Scientist: The target is a FadR/GntR family transcriptional regulator from Bacillaceae, possibly one domain of it: ALLMKKEDVKQLLEVRKLLEIGVASLAAEKRTEADLERIQDALKEMGSIEADGELGEKADFAFHLALADASQNELLKHLMNHVSSLLLDTMRDTRKIWLFSKKTSVQRLYEEHERIYNAVAAGNGAQAEAAMLAHLTNVEDVLSGYFEENVQ

The starting design is a 65-residue minibinder: DDDDDDDDSEEERELKFAIKVLYALQKIKRENKERKKRGESNPEIDSLLKKLIDFLIKEIKDYLK

Modelled complex:
């Protein structure tokens, strides 16, 4: 069962947009090669998760925390740590909705994260910001559509 | 586009960011106020907002000390 109601999800996504767009932009600017390796490892794990029967929320979580580390900004890293427990639960619920509702696919979700990684690897802050915003907006749209169809 | 002082220290840039984020979080908290009065808010999100706001206030105070 979902832990959060529609308005809870919207509020958490608003917080995520506030923090993670900046995280992506700064990660593109300041990441090291070691940072890129950790981000890529999380992305690879995300791509392999479907074969293991897991929802992939832990790899998704690790991807976003690796980006925060790559931002080299201690404030953002601490803020993301505070978000972390709710973030994991939200990602689990989001991925359940995505997989069972057929409104998107695991491949599409992977491709959204891959675009973020590619922008960060290229050092392109504006592209990383746009890719993260697009990802979070798609998450919001899928969840909003689910609640509109399944609130009974 | 030609808008920022490249002379800001990393600490000054972090302070400006912290104030911006604090303002945005306080706005979210105010928007949630009516839900909280009706008992419709999620206590985990309420707790998260409080933790983030308290942390940012502490960081700003420490910088200004």
């Amino acid at each position: 069962a979902l832990l959060m109601k529609k308005e809870d999800v919207k509020q958490l996504l608003e917080v995520r947009k506030l923090l993670e767009i900046g995280v992506a932009s700064l990660a593109a600017e300041k990441r090291t090669e070691a940072d890129l390796e950790r981000i890529q490892d999380a992305l690879k794990e995300m791509g392999s998760i479907e074969a293991d029967g897991e929802l992939g929320e832990k790899a998704d979580f690790a991807f976003h925390l690796a980006l925060a580390d790559a931002s080299q900004n201690e404030l953002l890293k601490h803020l993301m740590n505070h978000v972390s427990s709710l973030l994991l639960d939200t990602m689990r619920d989001t991925r359940k909705i995505w997989l069972f509702s057929k409104k998107t696919s695991v491949q599409r979700l992977y491709e959204e994260h891959e675009r973020i990684y590619n922008a960060v690897a290229a050092g392109n802050g504006a592209q990383a910001e746009a890719a993260m915003l697009a990802h979070l907006t798609n998450v919001e749209d899928v969840l909003s559509g689910y609640f509109e169809e399944n609130v009974q | 586009d030609d808008d920022d002082d490249d002379d800001d220290s990393e600490e000054e840039r972090e302070l400006k960011f912290a104030i911006k984020v604090l303002y945005a979080l306080q706005k979210i908290k105010r928007e949630n106020k009516e839900r909280k009065k009706r008992g419709e808010s999620n206590p985990e999100i309420d707790s998260l907002l409080k933790k983030l706001i308290d942390f940012l206030i502490k960081e700003i105070k420490d910088y200004l000390k």

How does it sit?

Colleague: Two helices lie against the target. Binder Leu48, Leu52 and Phe55 cover a largely hydrophobic stretch from target Leu75 to Leu86, while binder Arg35 and Asn42 make polar contacts with target Asp8. All structures and binding outcomes here are computed predictions, not measurements.

Scientist: The first trial changes binder Glu14 to Asp, Ala24 to Ile, Ile45 to Leu and Lys51 to Ile. Ala24 meets target Leu18, Ile45 meets target Met4 and Asp8, and the others make little contact.

Colleague: The variant is inferior by the score and has no reliable placement, so no single mutation can be blamed.

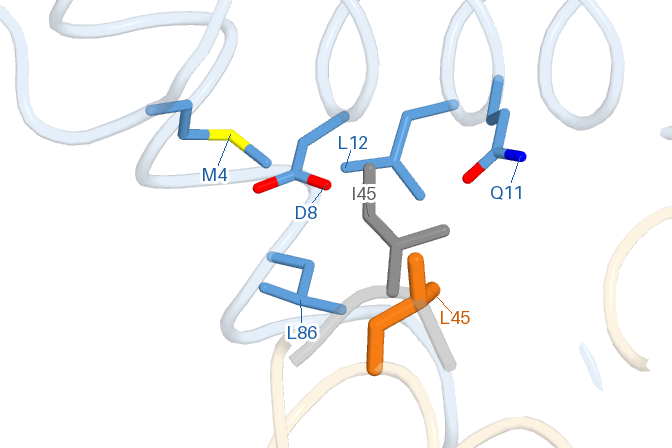
Ile45 to Leu, old side chain gray and new orange, with target Met4, Asp8 and Leu12 in blue. Throughout, dashed lines are the polar contacts of just the one model drawn; some don't hold up in repeat predictions, and the text doesn't count them.

Scientist: What about Glu14 to Asn and Leu52 to Met? Binder Glu14 grazes target Asn73 through Leu75, and Leu52 rests on target Leu79, His82 and Val83.

Colleague: Far superior by the score, this becomes the running best. Asn14 hydrogen-bonds to target Asn73, and Met52 keeps leucine's partners while adding target Val15. The neutral amide, methionine's longer reach, or both may help.

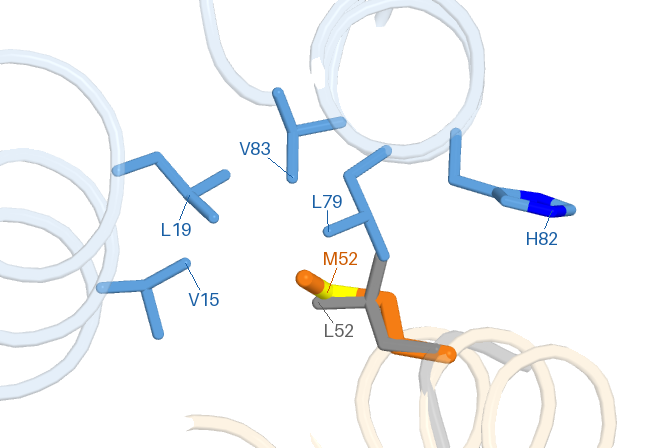
Leu52 to Met, with target Val15, Leu79, His82 and Val83.

Scientist: And Asn32 to His, Met52 to Ser and Phe55 to His? Asn32 hydrogen-bonds to target Gln11, while Met52 and Phe55 share the patch around target Leu79.

Colleague: That is far inferior by the score, with no dependable binding mode. Polar replacements probably cover the hydrophobic patch poorly.

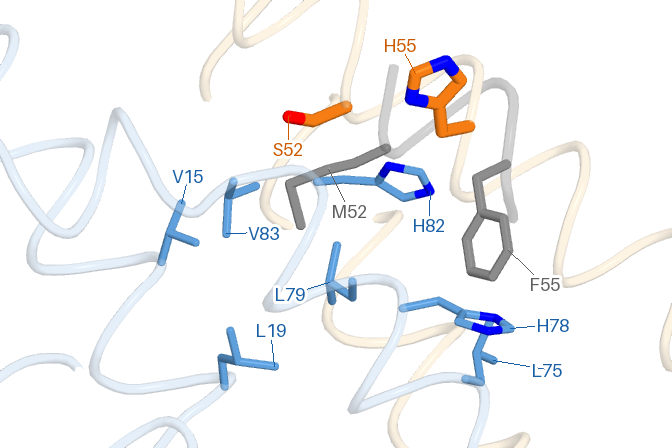
Met52 to Ser and Phe55 to His, with target Leu75, Leu79 and Val83.

Scientist: Next come Glu31 to Asp, Leu48 to Tyr and Lys51 to Phe. Glu31 faces the like-charged target Glu14, Leu48 contacts target His82, Val83 and Leu86, and Lys51 brushes that histidine.

Colleague: By the score it is far inferior, and its position is uncertain. The aromatic rings might crowd the target helix.

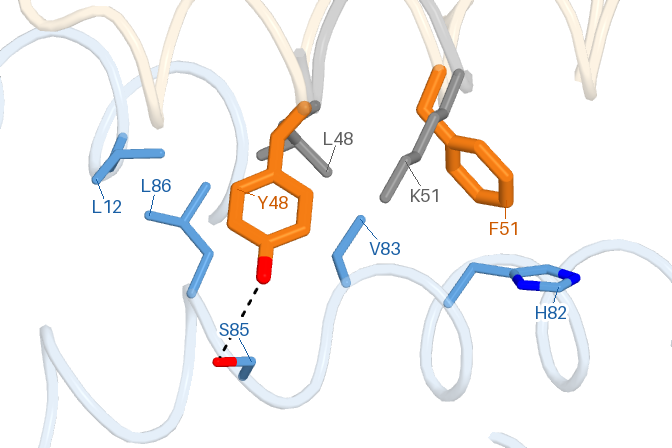
Leu48 to Tyr and Lys51 to Phe, with target His82, Val83 and Leu86.

Scientist: What of Ile45 to Gln alone? In the running best, this second-helix residue touches target Asp8 and Leu12.

Colleague: The result is far inferior by the score and cannot be placed confidently. A polar amide is probably a poor partner for target Leu12.

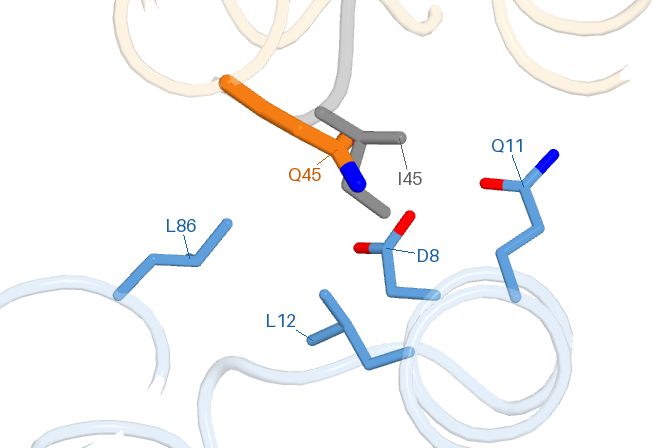
Ile45 to Gln, with target Asp8 and Leu12.

Scientist: And Ser41 to Gly, in the binder's loop, where serine has no lasting target contact?

Colleague: It is superior by the score and is carried forward. Glycine makes no steady contact either, and binder Asn32 loses its hydrogen bond to target Gln11, so contacts don't explain the gain. Perhaps glycine eases the turn between the helices.

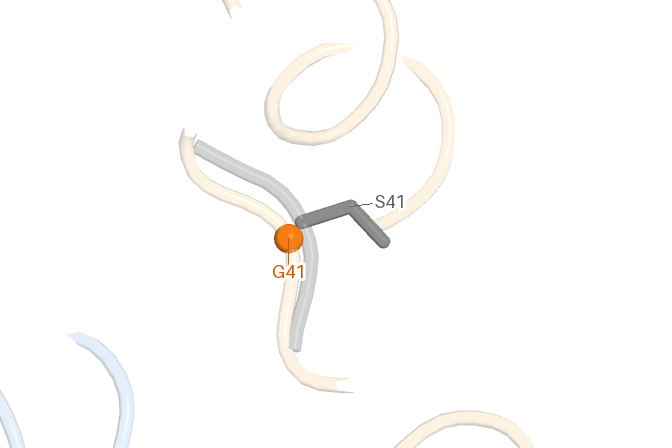
Ser41 to Gly, with no target residue close enough to show.

Scientist: How about Ala18 to Val, Leu48 to Ile and Glu59 to Ala? Ala18 and Glu59 skim target Leu75, while Leu48 lies against target His82, Val83 and Leu86.

Colleague: Together they are far inferior by the score, leaving no trustworthy pose. Valine and isoleucine branch near the backbone, which may strain the helices.

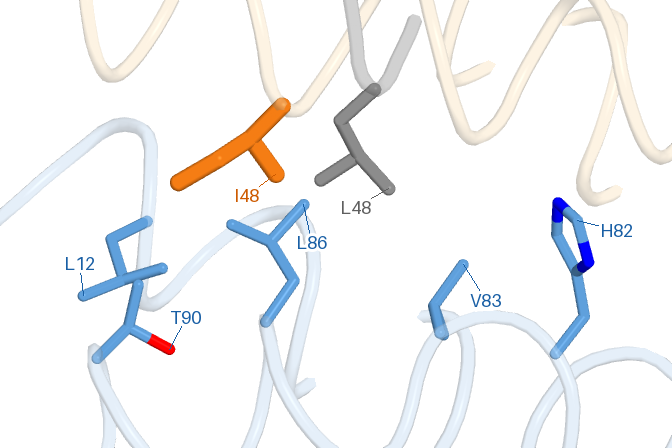
Leu48 to Ile, with target His82, Val83 and Leu86.

Scientist: Take Arg13 to Glu, Ala24 to Ile, Ile28 to Tyr and Asn32 to Gln. On the target, the originals respectively approach Lys30, touch Leu18, cover Gln11 and Glu14, and graze Gln11.

Colleague: This first-helix variant is far inferior by the score, its placement unresolved. Extra bulk at binder positions 24 and 28 is one possible cause.

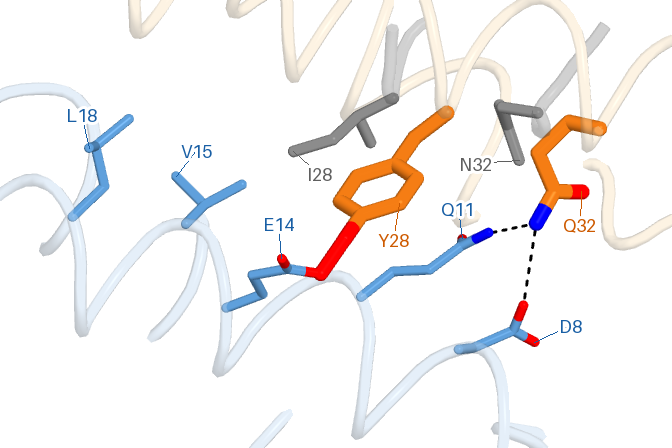
Ile28 to Tyr and Asn32 to Gln, with target Gln11, Glu14 and Val15.

Scientist: What about Arg30 to Lys and Asn42 to Ser? Arg30 has no steady target partner, while Asn42 hydrogen-bonds to target Asp8 from the loop.

Colleague: The pair is far inferior by the score and lacks a convincing pose. Serine may be too short to preserve that bond.

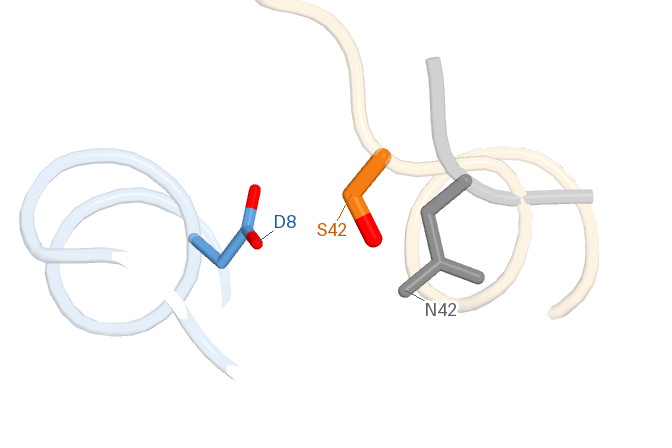
Asn42 to Ser, with target Asp8.

Scientist: Now Ala18 to Ser, Ala24 to Glu, Arg35 to Thr and Leu56 to Ile. Ala18, Ala24 and Leu56 neighbor target Leu75, Leu18 and Leu79 respectively. Arg35 touches target Glu7, salt-bridges to Asp8 and hydrogen-bonds to Gln11.

Colleague: By the score, far inferior, with no reliable fit. Removing arginine and adding a carboxylate plausibly suits this acidic target helix poorly.

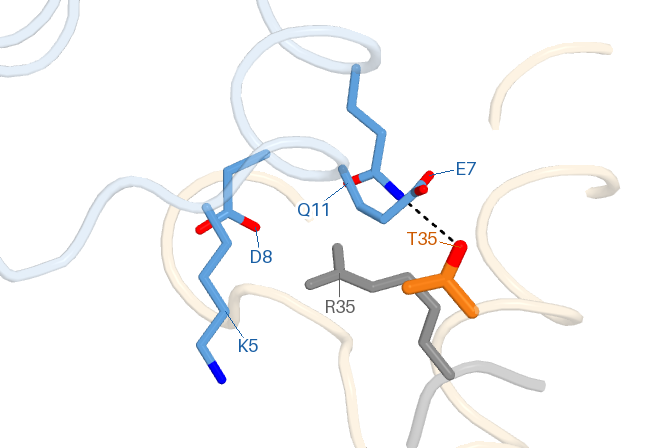
Arg35 to Thr, with target Glu7, Asp8 and Gln11.

Scientist: And Phe17 to Leu, Asn32 to Phe and Asn42 to Ser? Phe17 covers target Leu75 and Leu76, Asn32 brushes target Gln11, and Asn42 bonds to target Asp8.

Colleague: This is far inferior by the score, without a settled pose. Ser42 has now appeared in two large setbacks, which casts suspicion on it without isolating it.

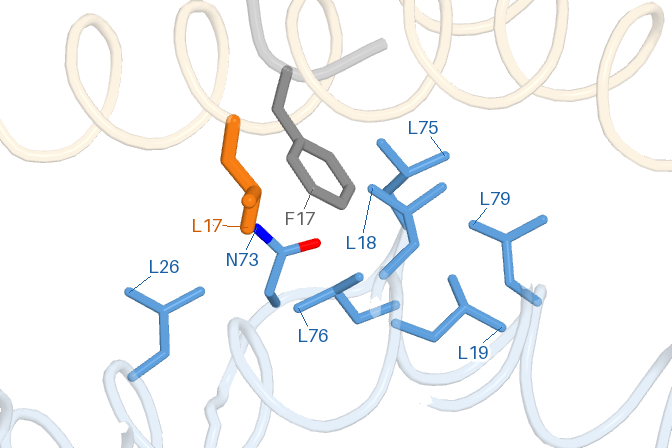
Phe17 to Leu, with target Leu75 and Leu76.

Scientist: Consider Asn14 to Met, Ile45 to Lys and Leu49 to Val. Asn14 bonds to target Asn73, Ile45 meets target Asp8 and Leu12, and Leu49 just reaches target Val15.

Colleague: The combination is far inferior by the score, and its contacts are uncertain. Losing the amide or putting a charge beside target Leu12 could be responsible.

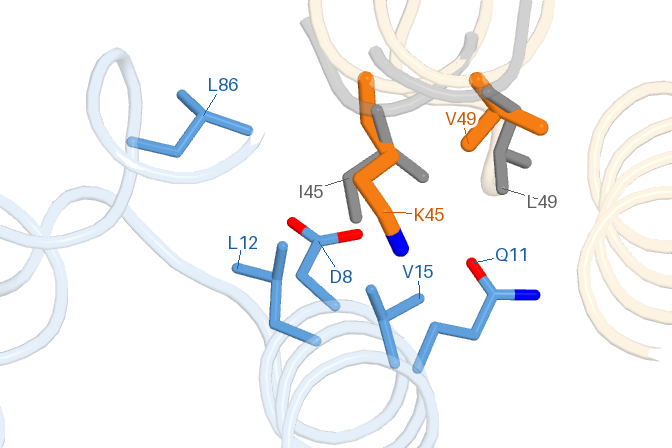
Ile45 to Lys and Leu49 to Val, laid onto the earlier design's pose, with target Asp8, Leu12 and Val15.

Scientist: What about Asn14 to Gln, Phe17 to Leu and Ile19 to Val? The first two contact the region from target Asn73 to Leu76, and Ile19 has no steady contact.

Colleague: Though conservative, the set is far inferior by the score and has no clear placement. Glutamine's extra carbon might misalign the bond to target Asn73.

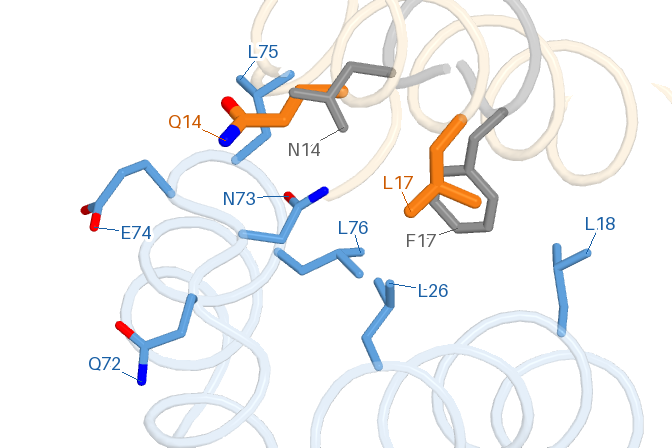
Phe17 to Leu and Asn14 to Gln, with target Asn73, Leu75 and Leu76.

Scientist: Then Asn14 to Tyr, Ile28 to Tyr, Leu48 to Thr and Phe55 to Ser? Their present target partners include Asn73, Gln11, Val83 and Leu79 respectively.

Colleague: That comes out far inferior by the score, with no credible pose. Threonine and serine likely strip hydrophobic surface from the second helix, though the tyrosines may also matter.

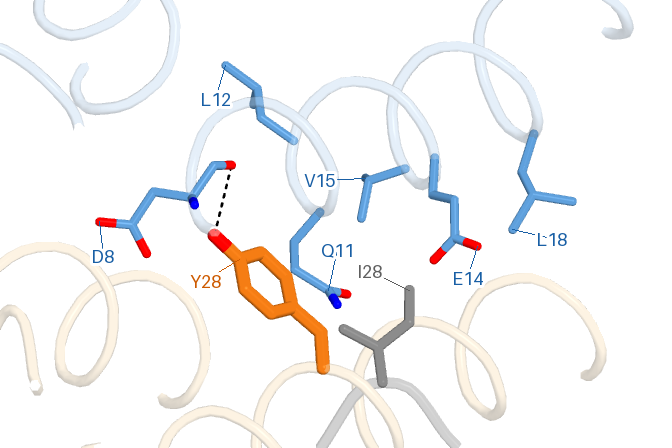
Ile28 to Tyr, with target Gln11, Glu14 and Val15.

Scientist: Next are Ala24 to Arg, Glu31 to Arg and Glu44 to Met. Ala24 touches target Leu18, Glu31 faces target Glu14, and Glu44 rests on target Leu86 near Asp89.

Colleague: The trio is superior by the score and joins the running best. Arg24 still meets target Leu18, Arg31 salt-bridges to target Glu14, and Met44 contacts target Asp89 and Thr90. Among other shifts, binder Leu48 trades target His82 for Leu87, and binder Glu10 loses a salt bridge to target Lys30. Reduced repulsion from acidic target residues may contribute.

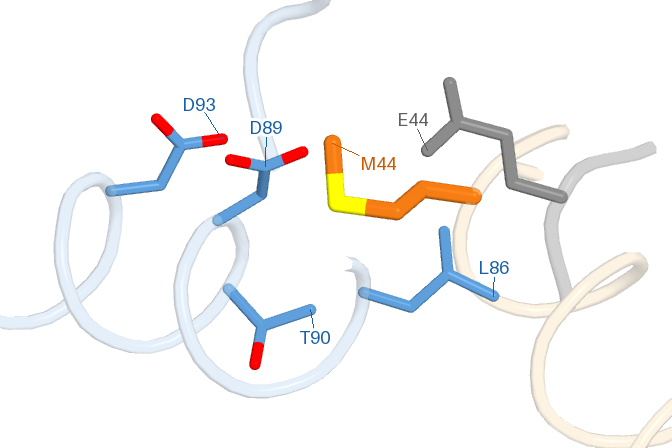
Glu44 to Met, with target Leu86, Asp89 and Thr90.

Scientist: How about Asn14 to Tyr, Leu25 to Ile, Asn32 to Thr and Arg35 to Lys? Asn14 bonds to target Asn73, Leu25 covers target Val15 and Leu18, Asn32 touches target Gln11, and Arg35 engages target Glu7, Asp8 and Gln11.

Colleague: It is far inferior by the score. Tyr14 lies on target Glu74 and Leu75 without the hydrogen bond, and Ile25 only skims target Leu18. Thr32 bonds to target Gln11, but Lys35 hardly reaches it and makes no salt bridge. Lysine probably cannot replace arginine's broad network of contacts.

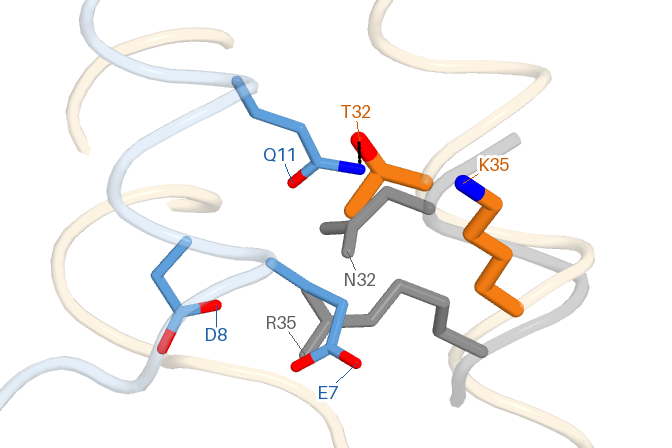
Arg35 to Lys and Asn32 to Thr, with target Glu7, Asp8 and Gln11.

Scientist: And Phe17 to Leu, Val21 to Leu, Asn32 to Phe and Ile45 to Leu? On the target, these respectively cover Leu75 and Leu76, graze Leu18, touch Gln11 and meet Leu12.

Colleague: Superior by the score, so all four stay. Those contacts persist, Leu21 now settles against target Leu18, and Leu45 adds target Asp8, suggesting a closer fit. Three of these mutations appeared in inferior variants, so a group's result need not apply to each member.

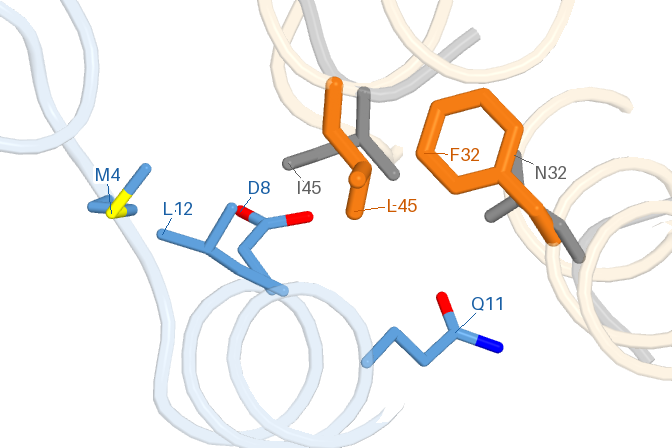
Ile45 to Leu and Asn32 to Phe, with target Asp8, Gln11 and Leu12.

Scientist: What about Arg31 to Glu alone? Arg31 forms the salt bridge with target Glu14.

Colleague: It is about level by the score, and the running best keeps Arg31. Glu31 again faces a like charge, so that bridge apparently adds little. The earlier gain more likely involves Arg24 or Met44.

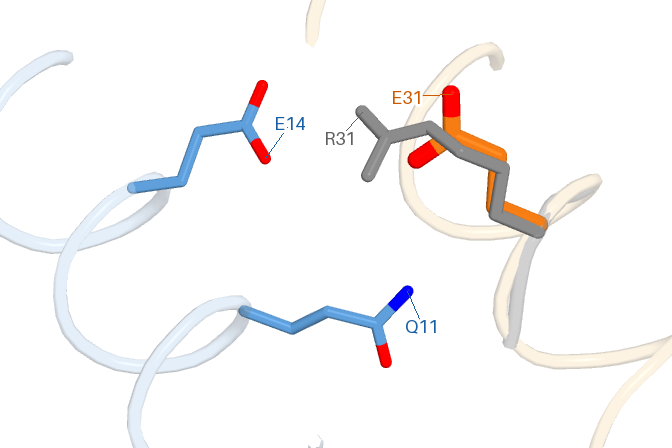
Arg31 to Glu, with target Gln11 and Glu14.

Scientist: Which design is best overall?

Colleague: It carries Asn14, Leu17, Leu21, Arg24, Arg31, Phe32, Gly41, Met44, Leu45 and Met52. It is far superior to the start by the score, with a confidently predicted interface: DDDDDDDDSEEERNLKLAIKLLYRLQKIKRRFKERKKRGEGNPMLDSLLKKMIDFLIKEIKDYLK

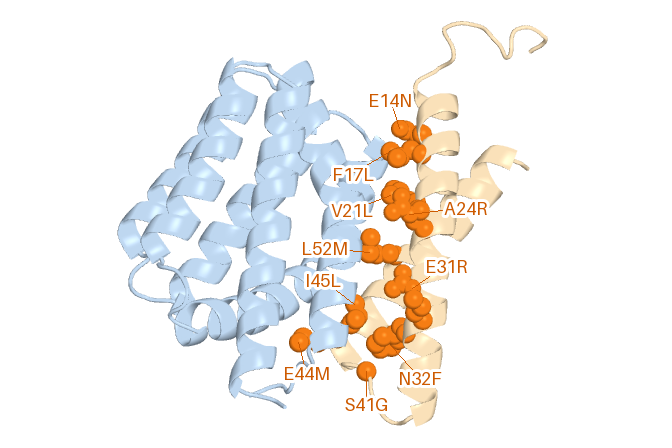
The final complex, target pale blue and binder pale orange, with side chains that differ from the start as orange spheres.

Scientist: What does this target want from a binder?

Colleague: The predictions favor a hydrophobic face. Binder Leu45, Leu48, Met52 and Phe55 cover target Leu12, Val83, Leu79 and Leu75, while binder Leu17, Leu21, Leu25 and Ile28 cover target Leu76, Leu18 and Val15. At the edges, they favor binder Asn14 bonding to target Asn73, binder Arg35 and Asn42 holding target Asp8, and glycine at loop position 41. Charge at binder position 31 seems to matter little.

They disfavor glutamine at binder position 45. Less certainly, because those mutations come in groups, they disfavor polar residues at 48, 52 and 55, tyrosine at 28, and even similar replacements for Asn14, Arg35 and Asn42.